# Nanobody mutations against an HMA domain-containing protein

The target was an HMA domain-containing protein from Microbacteriaceae.

Target sequence: MDQQQRPDLGLSPRSAPIPDGASTQEVLVTGMTCGHCVASVTEELSELAEVQQVAVDLRVGGASRVTITTSAPVGDDRIRSAIEEAGYAVAGSAGA

Starting nanobody, numbered sequentially along the chain: QVQLVESGGGLVQAGGSLRLSCAASGSISRFDSMGWYRQAPGKQREVVATSDDDGSTRYADSVKGRFTISRDNDKNTVDLQMNNLKPEDTADYYCRAIFIDPSYVANIYWGQGTQVTVSS

In silico complex, binder last:
């Protein structure tokens, strides 16, 4: 029989952070051509308080894969808006 | 490990001036971007000014002509000179730095903030 240890109880009055808030979201972005594009996208995404890291698998002439690591989930609309502010477009599915 | 520490906040009368400073410590000696952001109570955090590693600067429209961002690469600092301050400039001000490695992995660092209060 597996037994679960309860976490510490009675901790008060502190505000506890979300225990596992880290998440990874991927979007496909068109229009990126160089390292400067990485900086521009990162600048706009950094305006979202949750964003900690942005990794870009750059694909010139196609859709680059942008991986966004956040401290808490971020709405897709907020990510799309930041990428559009940087001057690029979030690609939809190529087809269904 | 990277730490950003802001200083220079405080209470100032409208029309006054204040200089914020942000010092970076740790293993990164140069950043691709450093900048200042602010958040007023009940509002989203917004960009105030940024400076990239080639010396380019950008400012929010609301602060152009009044605020000046500058970097000191020897001290690994970024400063914000704020002149002609207005009550609407009241906010927590945060330093932010970005480091992008050769594999296009960008890491974003934030300071803990410094309060600026502009009284009328």
């Amino acid at each position: 029989m597996d037994q679960q240890q309860r976490p510490d109880l009675g901790l008060s009055p502190r505000s506890a952070p979300i225990p596992d808030g880290a998440s990874t979201q991927e979007v496909l972005v068109t229009g990126m051509t160089c390292g400067h594009c990485v900086a521009s996208v990162t600048e706009e995404l950094s305006e979202l308080a949750e964003v900690q890291q942005v990794a870009v698998d750059l694909r010139v002439g196609g859709a680059s894969r942008v991986t966004i690591t956040t401290s808490a989930p971020v709405g897709d609309d907020r990510i799309r808006s930041a990428i559009e502010e940087a001057g690029y477009a979030v690609a939809g599915s190529a087809g269904a | 490990q990277v730490q950003l520490v802001e200083s220079g906040g405080g209470l100032v009368q409208a029309g006054g001036s204040l200089r914020l400073s942000c010092a970076a410590s740790g293993s990164i000696s140069r950043f691709d971007s450093m900048g200042w952001y602010r958040q007023a109570p009940g509002k989203q955090r917004e960009v105030v000014a940024t400076s990239d590693d080639d010396g380019s600067t950008r400012y929010a429209d609301s602060v152009k002509g009044r605020f000046t961002i500058s970097r000191d690469n020897d001290k690994n600092t970024v400063d914000l000179q704020m002149n002609n301050l207005k009550p609407e400039d009241t906010a927590d001000y945060y330093c932010r730095a970005i480091f992008i490695d050769p594999s296009y992995v960008a890491n974003i660092y934030w300071g803990q903030g410094t309060q600026v209060t502009v009284s009328s």

Every structure here, and every gain, loss or tie, was computed rather than measured.

## CDR3 and the target's strand

The first trial made Tyr104→Ile and Ala106→Arg in the nanobody's CDR3. Tyr104 had lain against target Gly35, Val38, Val56 and Leu58, and Ala106 against Thr42 and Val54; their backbones hydrogen-bonded to Val56 and Val54, respectively, on a target strand. The variant was predicted to bind far less tightly than the parent sequence, the best design so far. No reliable pose emerged, perhaps because arginine was too large and charged for alanine's niche.

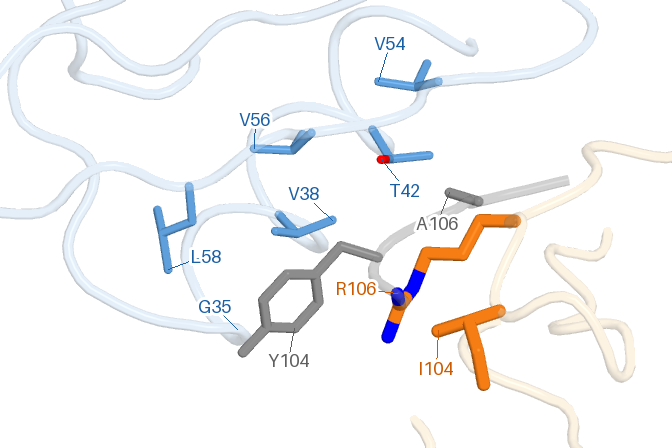
Tyr104→Ile and Ala106→Arg on the parent pose near target Val38, Thr42, Val54 and Val56, with old side chains gray, new ones orange and target residues blue. Dashes in these pictures mark polar contacts in a single prediction; only those that persist from model to model count as bonds in the text.

The second trial paired Tyr104→Ile with Ile98→Thr, at a CDR3 residue that had rested on Thr42 and Glu43 of the target's helix. The computed binding outlook was strongly negative. Again the complex was uncertain. Both mutations reduced nonpolar surface, a plausible cost.

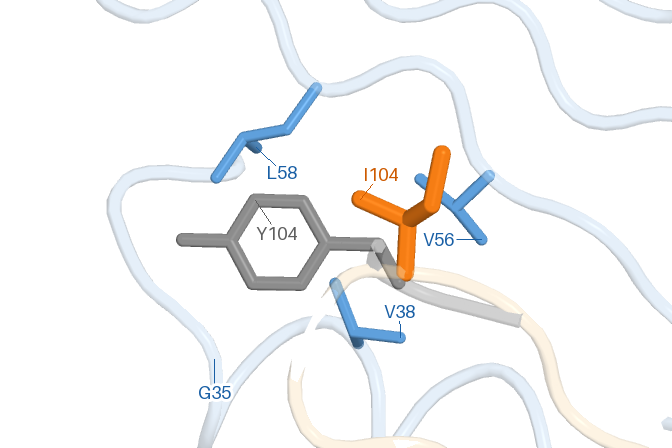
Tyr104→Ile beside target Gly35, Val38, Val56 and Leu58.

Tyr104→Asp and Ala106→Val returned to the residues bonded to target Val56 and Val54. The mutant was expected to bind much less avidly than the parent sequence, and could not be placed with confidence. Aspartate would have brought charge into a nonpolar patch, while branched valine might have crowded the strand.

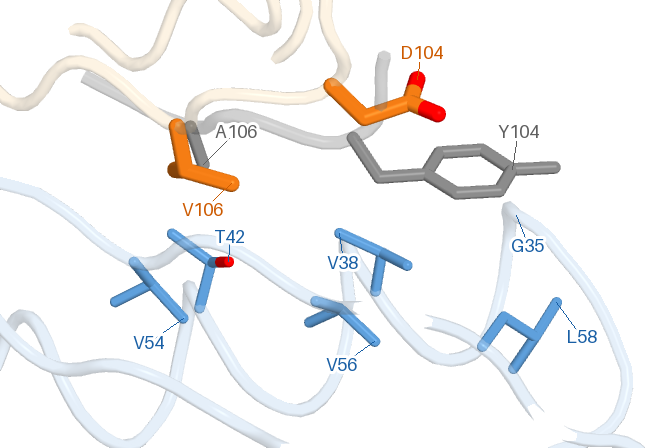
Tyr104→Asp and Ala106→Val on the parent pose, near target Val38, Thr42, Val54 and Val56.

Next came Ser33→Asn in CDR1, with Ile98→Asp and Ile108→Trp in CDR3. Ser33 had hydrogen-bonded to target Glu43, which Ile98 also touched. Ile108 had contacted target Thr42, Ser46, Val51 and Gln52, bonding to the last through its backbone. Predicted binding was far weaker. In a shifted pose, Trp108 reached target Gln53 and Val54 too, but lost the backbone bond. Asn33 only grazed Glu43, Asp98 made no lasting contact, and Tyr104 left target Gly35. The larger ring apparently could not offset these losses.

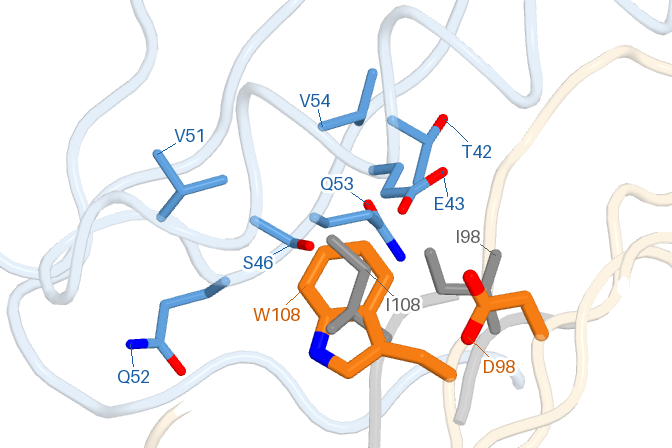
Ile108→Trp and Ile98→Asp with target Thr42, Glu43, Ser46 and Val51 through Val54.

Tyr104→Asn and Ile108→Lys changed the outer residues of the paired stretch, at target Val56 and Gln52. The modelled outlook for binding was sharply negative, with no dependable pose. Asparagine probably covered the nonpolar patch poorly, though lysine's share could not be separated.

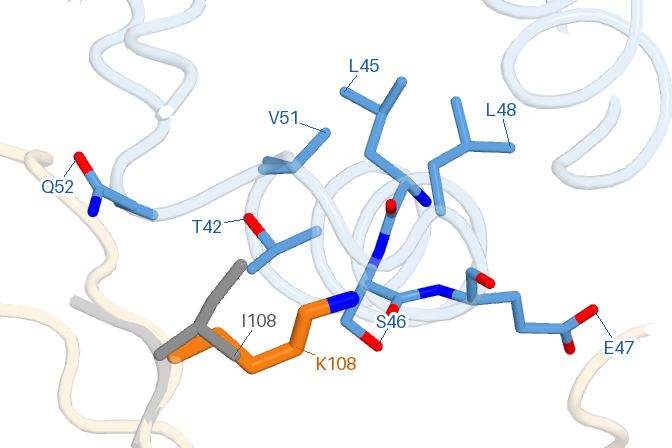
Ile108→Lys on the parent pose, near target Thr42, Ser46, Val51 and Gln52.

## CDR3, CDR1 and the target's helix

Arg96→Tyr accompanied Tyr104→Glu at the Val38 patch. Arg96, at the base of CDR3, had formed a salt bridge with target Glu43 and a hydrogen bond with Ser46. This mutant was predicted to bind far less avidly than the parent sequence. Its placement was unresolved, but removing a positive charge and adding a negative one probably suited this acidic target badly.

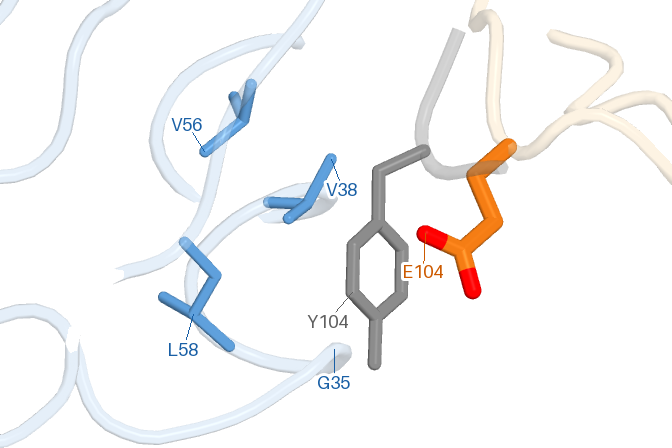
Tyr104→Glu on the parent pose, beside target Gly35, Val38, Val56 and Leu58.

Ser33→Gln, Arg96→Lys and Ala106→Arg altered the polar partners of target Glu43 and the small residue against Thr42. Although Tyr104 remained, binding was expected to be much looser. No trustworthy complex formed in the prediction; crowding by Arg106 was again one possible cause.

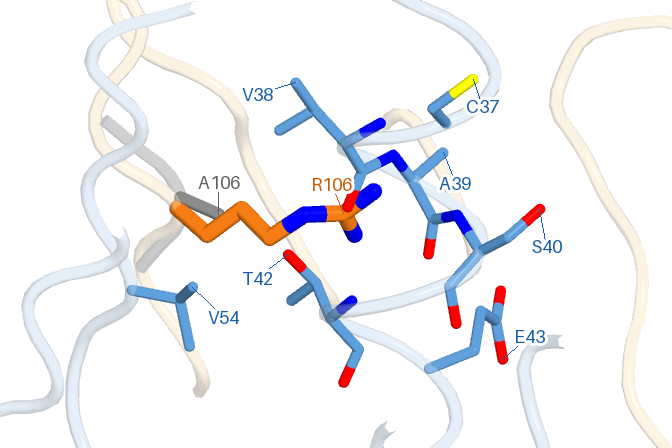
Ala106→Arg on the parent pose, near target Val38, Thr42, Glu43 and Val54.

Ile98→Val shortened the side chain on target Thr42 and Glu43, and Tyr104→Phe removed a hydroxyl at the Val38 patch. The predicted outlook was markedly negative. Yet Phe104 kept tyrosine's contacts and backbone bond, and binder Val105 gained target Ala55. Val98 only brushed Thr42, but the contacts hardly explained so large a drop.

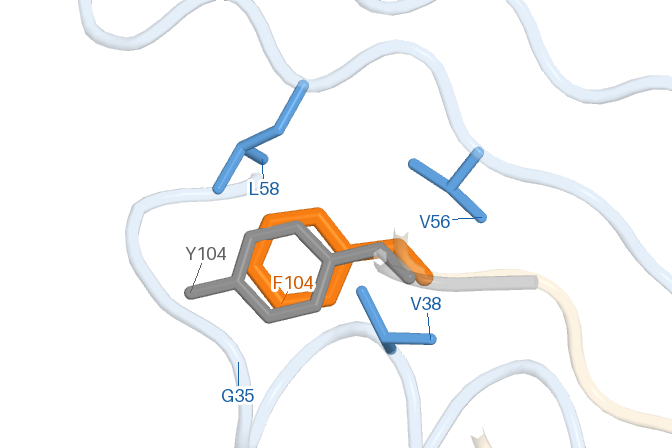
Tyr104→Phe with target Gly35, Val38, Val56 and Leu58, the old binder laid onto the new pose.

Ser33→Asp replaced the hydrogen-bond partner of target Glu43, while Ala106→Val enlarged the residue on Thr42 and Val54. The mutant was modelled as binding far less avidly than the parent sequence, and its pose was uncertain. Repulsion between Asp33 and Glu43, crowding by valine, or both could have been responsible.

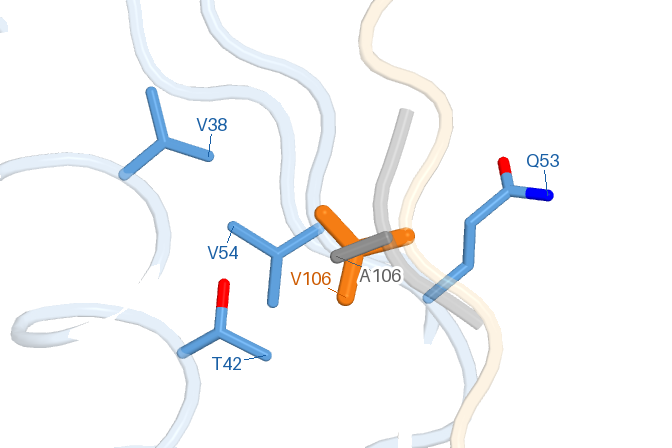
Ala106→Val on the parent pose, beside target Val38, Thr42, Gln53 and Val54.

## CDR2 and its neighbouring loops

Asp52→Lys and Asp54→Tyr changed CDR2 residues that had no stable target contact, and Arg96→His replaced the partner of target Glu43 and Ser46. The variant was predicted to bind more tightly and became the parent sequence. As the pose shifted, Lys52 took over the Glu43 salt bridge and touched target Ala39 and Ser40, Tyr54 met target His36, and His96 still bonded to Ser46. Framework Tyr37 and Arg45 gained hydrogen bonds to the helix backbone, although Ile108 lost its strand bond. A less acidic CDR2 probably suited the glutamate-bearing helix, but no mutation was tested singly.

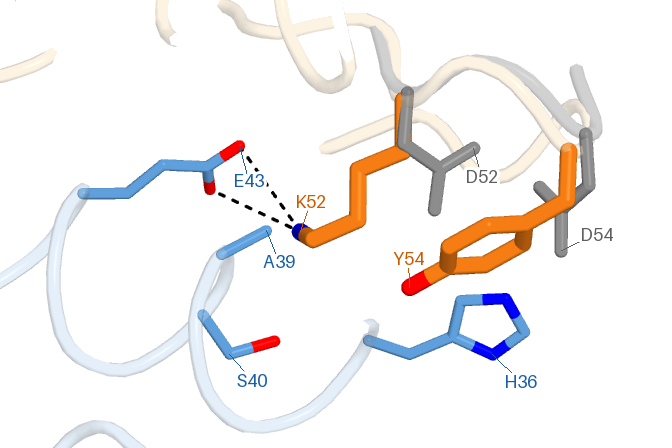
Asp52→Lys and Asp54→Tyr with target His36, Ala39, Ser40 and Glu43, the old binder laid onto the new pose.

Asp32→Asn altered a CDR1 residue without lasting target contact, and Ile100→Met a CDR3 residue on target Val38 and Ala39. The computed binding outlook was negative. Met100 kept those contacts and Asn32 grazed target Glu43. The pose moved, so that binder Ser33 and Tyr37 lost hydrogen bonds to Glu43, while Tyr37 and Thr50 gained bonds to target Glu47. That exchange did not clearly explain the decline.

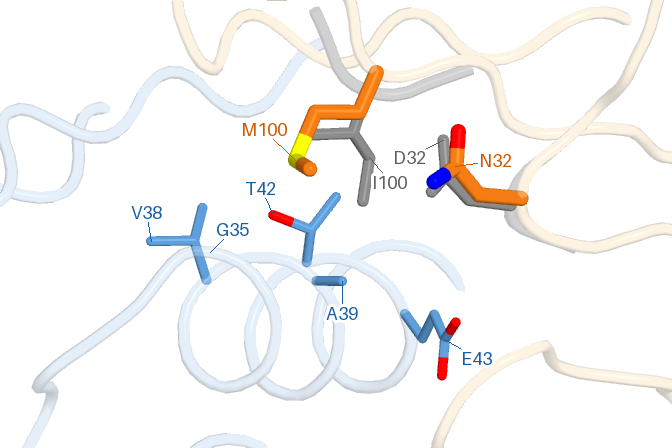
Ile100→Met and Asp32→Asn near target Val38, Ala39, Thr42 and Glu43, the old binder laid onto the new pose.

Tyr104→Ile was tried on this parent sequence with Ile108→Leu. Tyr104 still covered its patch, whereas Ile108 now touched only target Thr42. The mutant was expected to bind less avidly. Leu108 retained Thr42, and binder Arg58 switched its salt bridge from target Glu43 to Glu47. Ile104 kept its packing and backbone bond with Val56 but lost Gly35, Val38 and Leu58, suggesting that the ring's reach mattered.

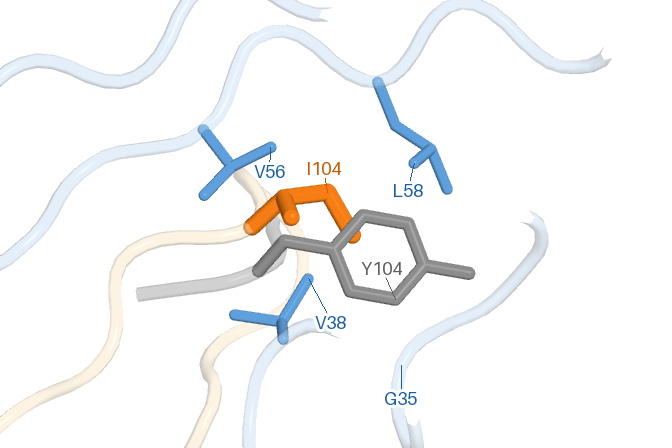
Tyr104→Ile against target Gly35, Val38, Val56 and Leu58.

Asp32→Asn, at the uncontacted CDR1 position, was then combined with Ile98→Ala, trimming the side chain on target Thr42 and Glu43. Binding was predicted to be tighter, and both mutations entered the parent sequence. Asn32 skimmed Glu43, and Ala98 only skimmed target Ser46. The pose again traded the Ser33 and Tyr37 bonds to Glu43 for Tyr37 and Thr50 bonds to Glu47, and Tyr37 now also rested on target Ala49. Alanine may have made room for this arrangement, although smaller residues at 98 had appeared in poor variants of the starting design.

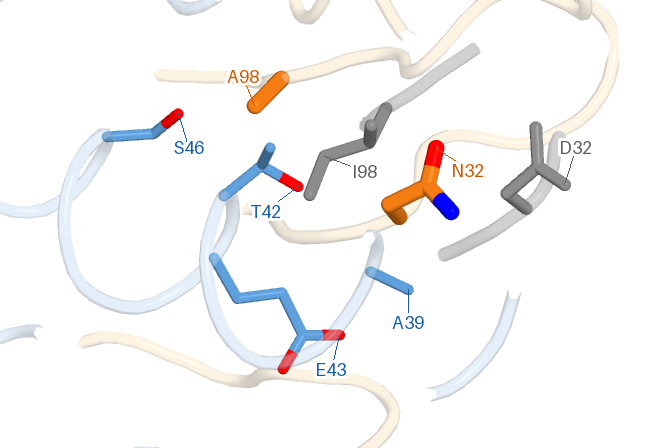
Ile98→Ala and Asp32→Asn with target Ala39, Thr42, Glu43 and Ser46.

## The binder's contacts along the helix

Asn32→Gly removed a side chain that had grazed target Glu43, and Ile100→Val shortened one now lying on Ala39 and Thr42. The modelled binding outlook was unfavorable. The pose shifted and binder His96 gained packing against Ser46, but Val100 made only glancing contact with Val38 and Thr42. Valine may have been too short, or glycine may have loosened CDR1.

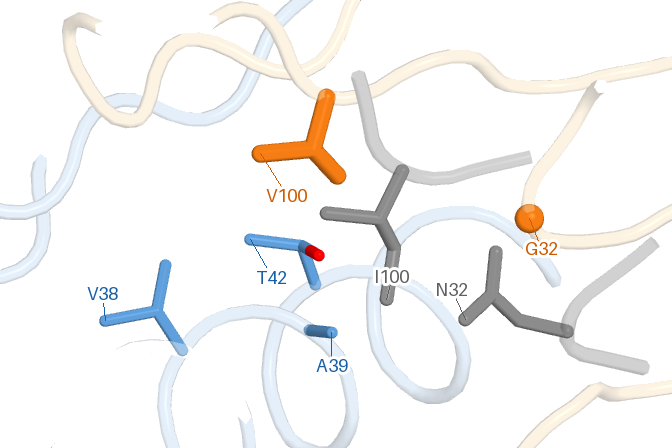
Ile100→Val and Asn32→Gly near target Val38, Ala39 and Thr42.

Tyr54→Ile came with Ile100→Met, at the residue on target Ala39 and Thr42. Tyr54 had lain along target His36, Ala39, Ser40 and Glu43, hydrogen-bonding to His36 and, through its backbone, to Glu43. The mutant was predicted to bind more avidly and became the parent sequence. Ile54 preserved everything except the His36 hydrogen bond, Met100 added Val38, and Ile108 regained its backbone bond to target Gln52. Fuller coverage of the helix may have helped, though Met100 had also featured in a weaker variant, so its value might depend on context.

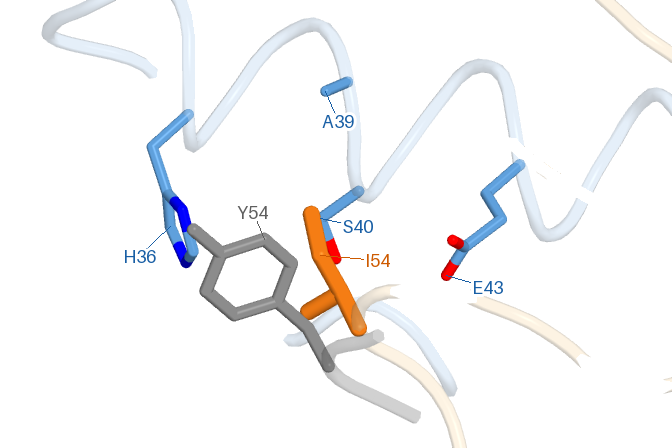
Tyr54→Ile along target His36, Ala39, Ser40 and Glu43.

Ile54→Met changed that same helix contact, and Ile108→Lys replaced the side chain against target Ser46 and Gln52. The variant was expected to bind about as tightly as the parent sequence, which was kept. Met54 reproduced isoleucine's contacts. Lys108 held the strand bond and hydrogen-bonded to the backbone of target Ser46, Leu48, Ala49 and Val51, where a positive charge could suit the helix's end. Binder Tyr37 gained a bond to Ser46 as His96 lost one, so gains and losses may have cancelled.

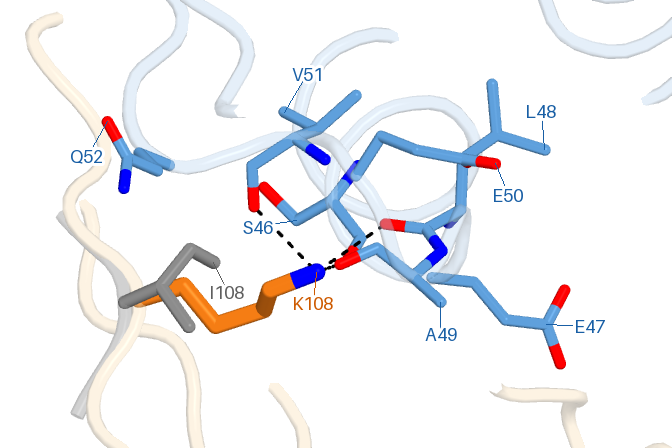
Ile108→Lys near target Ser46, Leu48, Ala49, Val51 and Gln52.

## The interface as a whole

The best design carried Asp32→Asn, Asp52→Lys, Asp54→Ile, Arg96→His, Ile98→Ala and Ile100→Met. It had a confidently modelled interface and was predicted to bind far better than the starting nanobody.

Final sequence: QVQLVESGGGLVQAGGSLRLSCAASGSISRFNSMGWYRQAPGKQREVVATSKDIGSTRYADSVKGRFTISRDNDKNTVDLQMNNLKPEDTADYYCHAAFMDPSYVANIYWGQGTQVTVSS

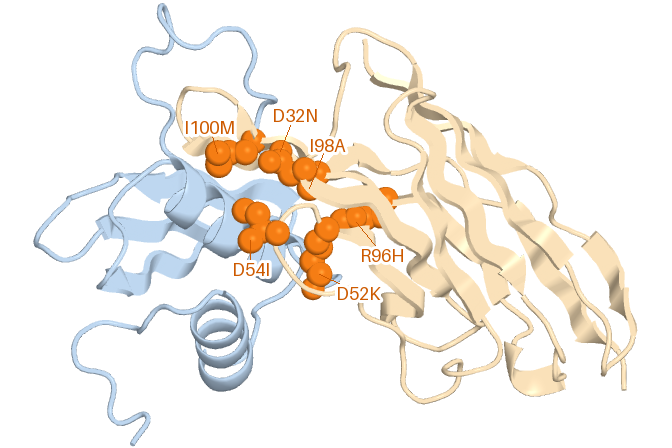
The final complex, with the target pale blue, the binder pale orange and the mutated side chains as orange spheres.

The predictions favored a CDR3 whose backbone paired with the target's strand through binder positions 104, 106 and 108. They favored tyrosine at 104 over the Val38 patch and a small alanine at 106; every variant replacing either fared worse, though always alongside other mutations. Position 108 accepted isoleucine or, in the last pose, lysine.

Along the helix, they favored nonpolar side chains at binder 54 (isoleucine or methionine) and 100 (methionine), with alanine at 98 and His96 bonding to target Ser46. The acidic end suited positive and hydrogen-bonding partners: binder Lys52 bridged target Glu44 and Glu47, while Arg58, Thr50 and Tyr37 also engaged Glu47. They argued against acidic residues facing that helix, small polar or charged residues at 104, and added bulk at 106.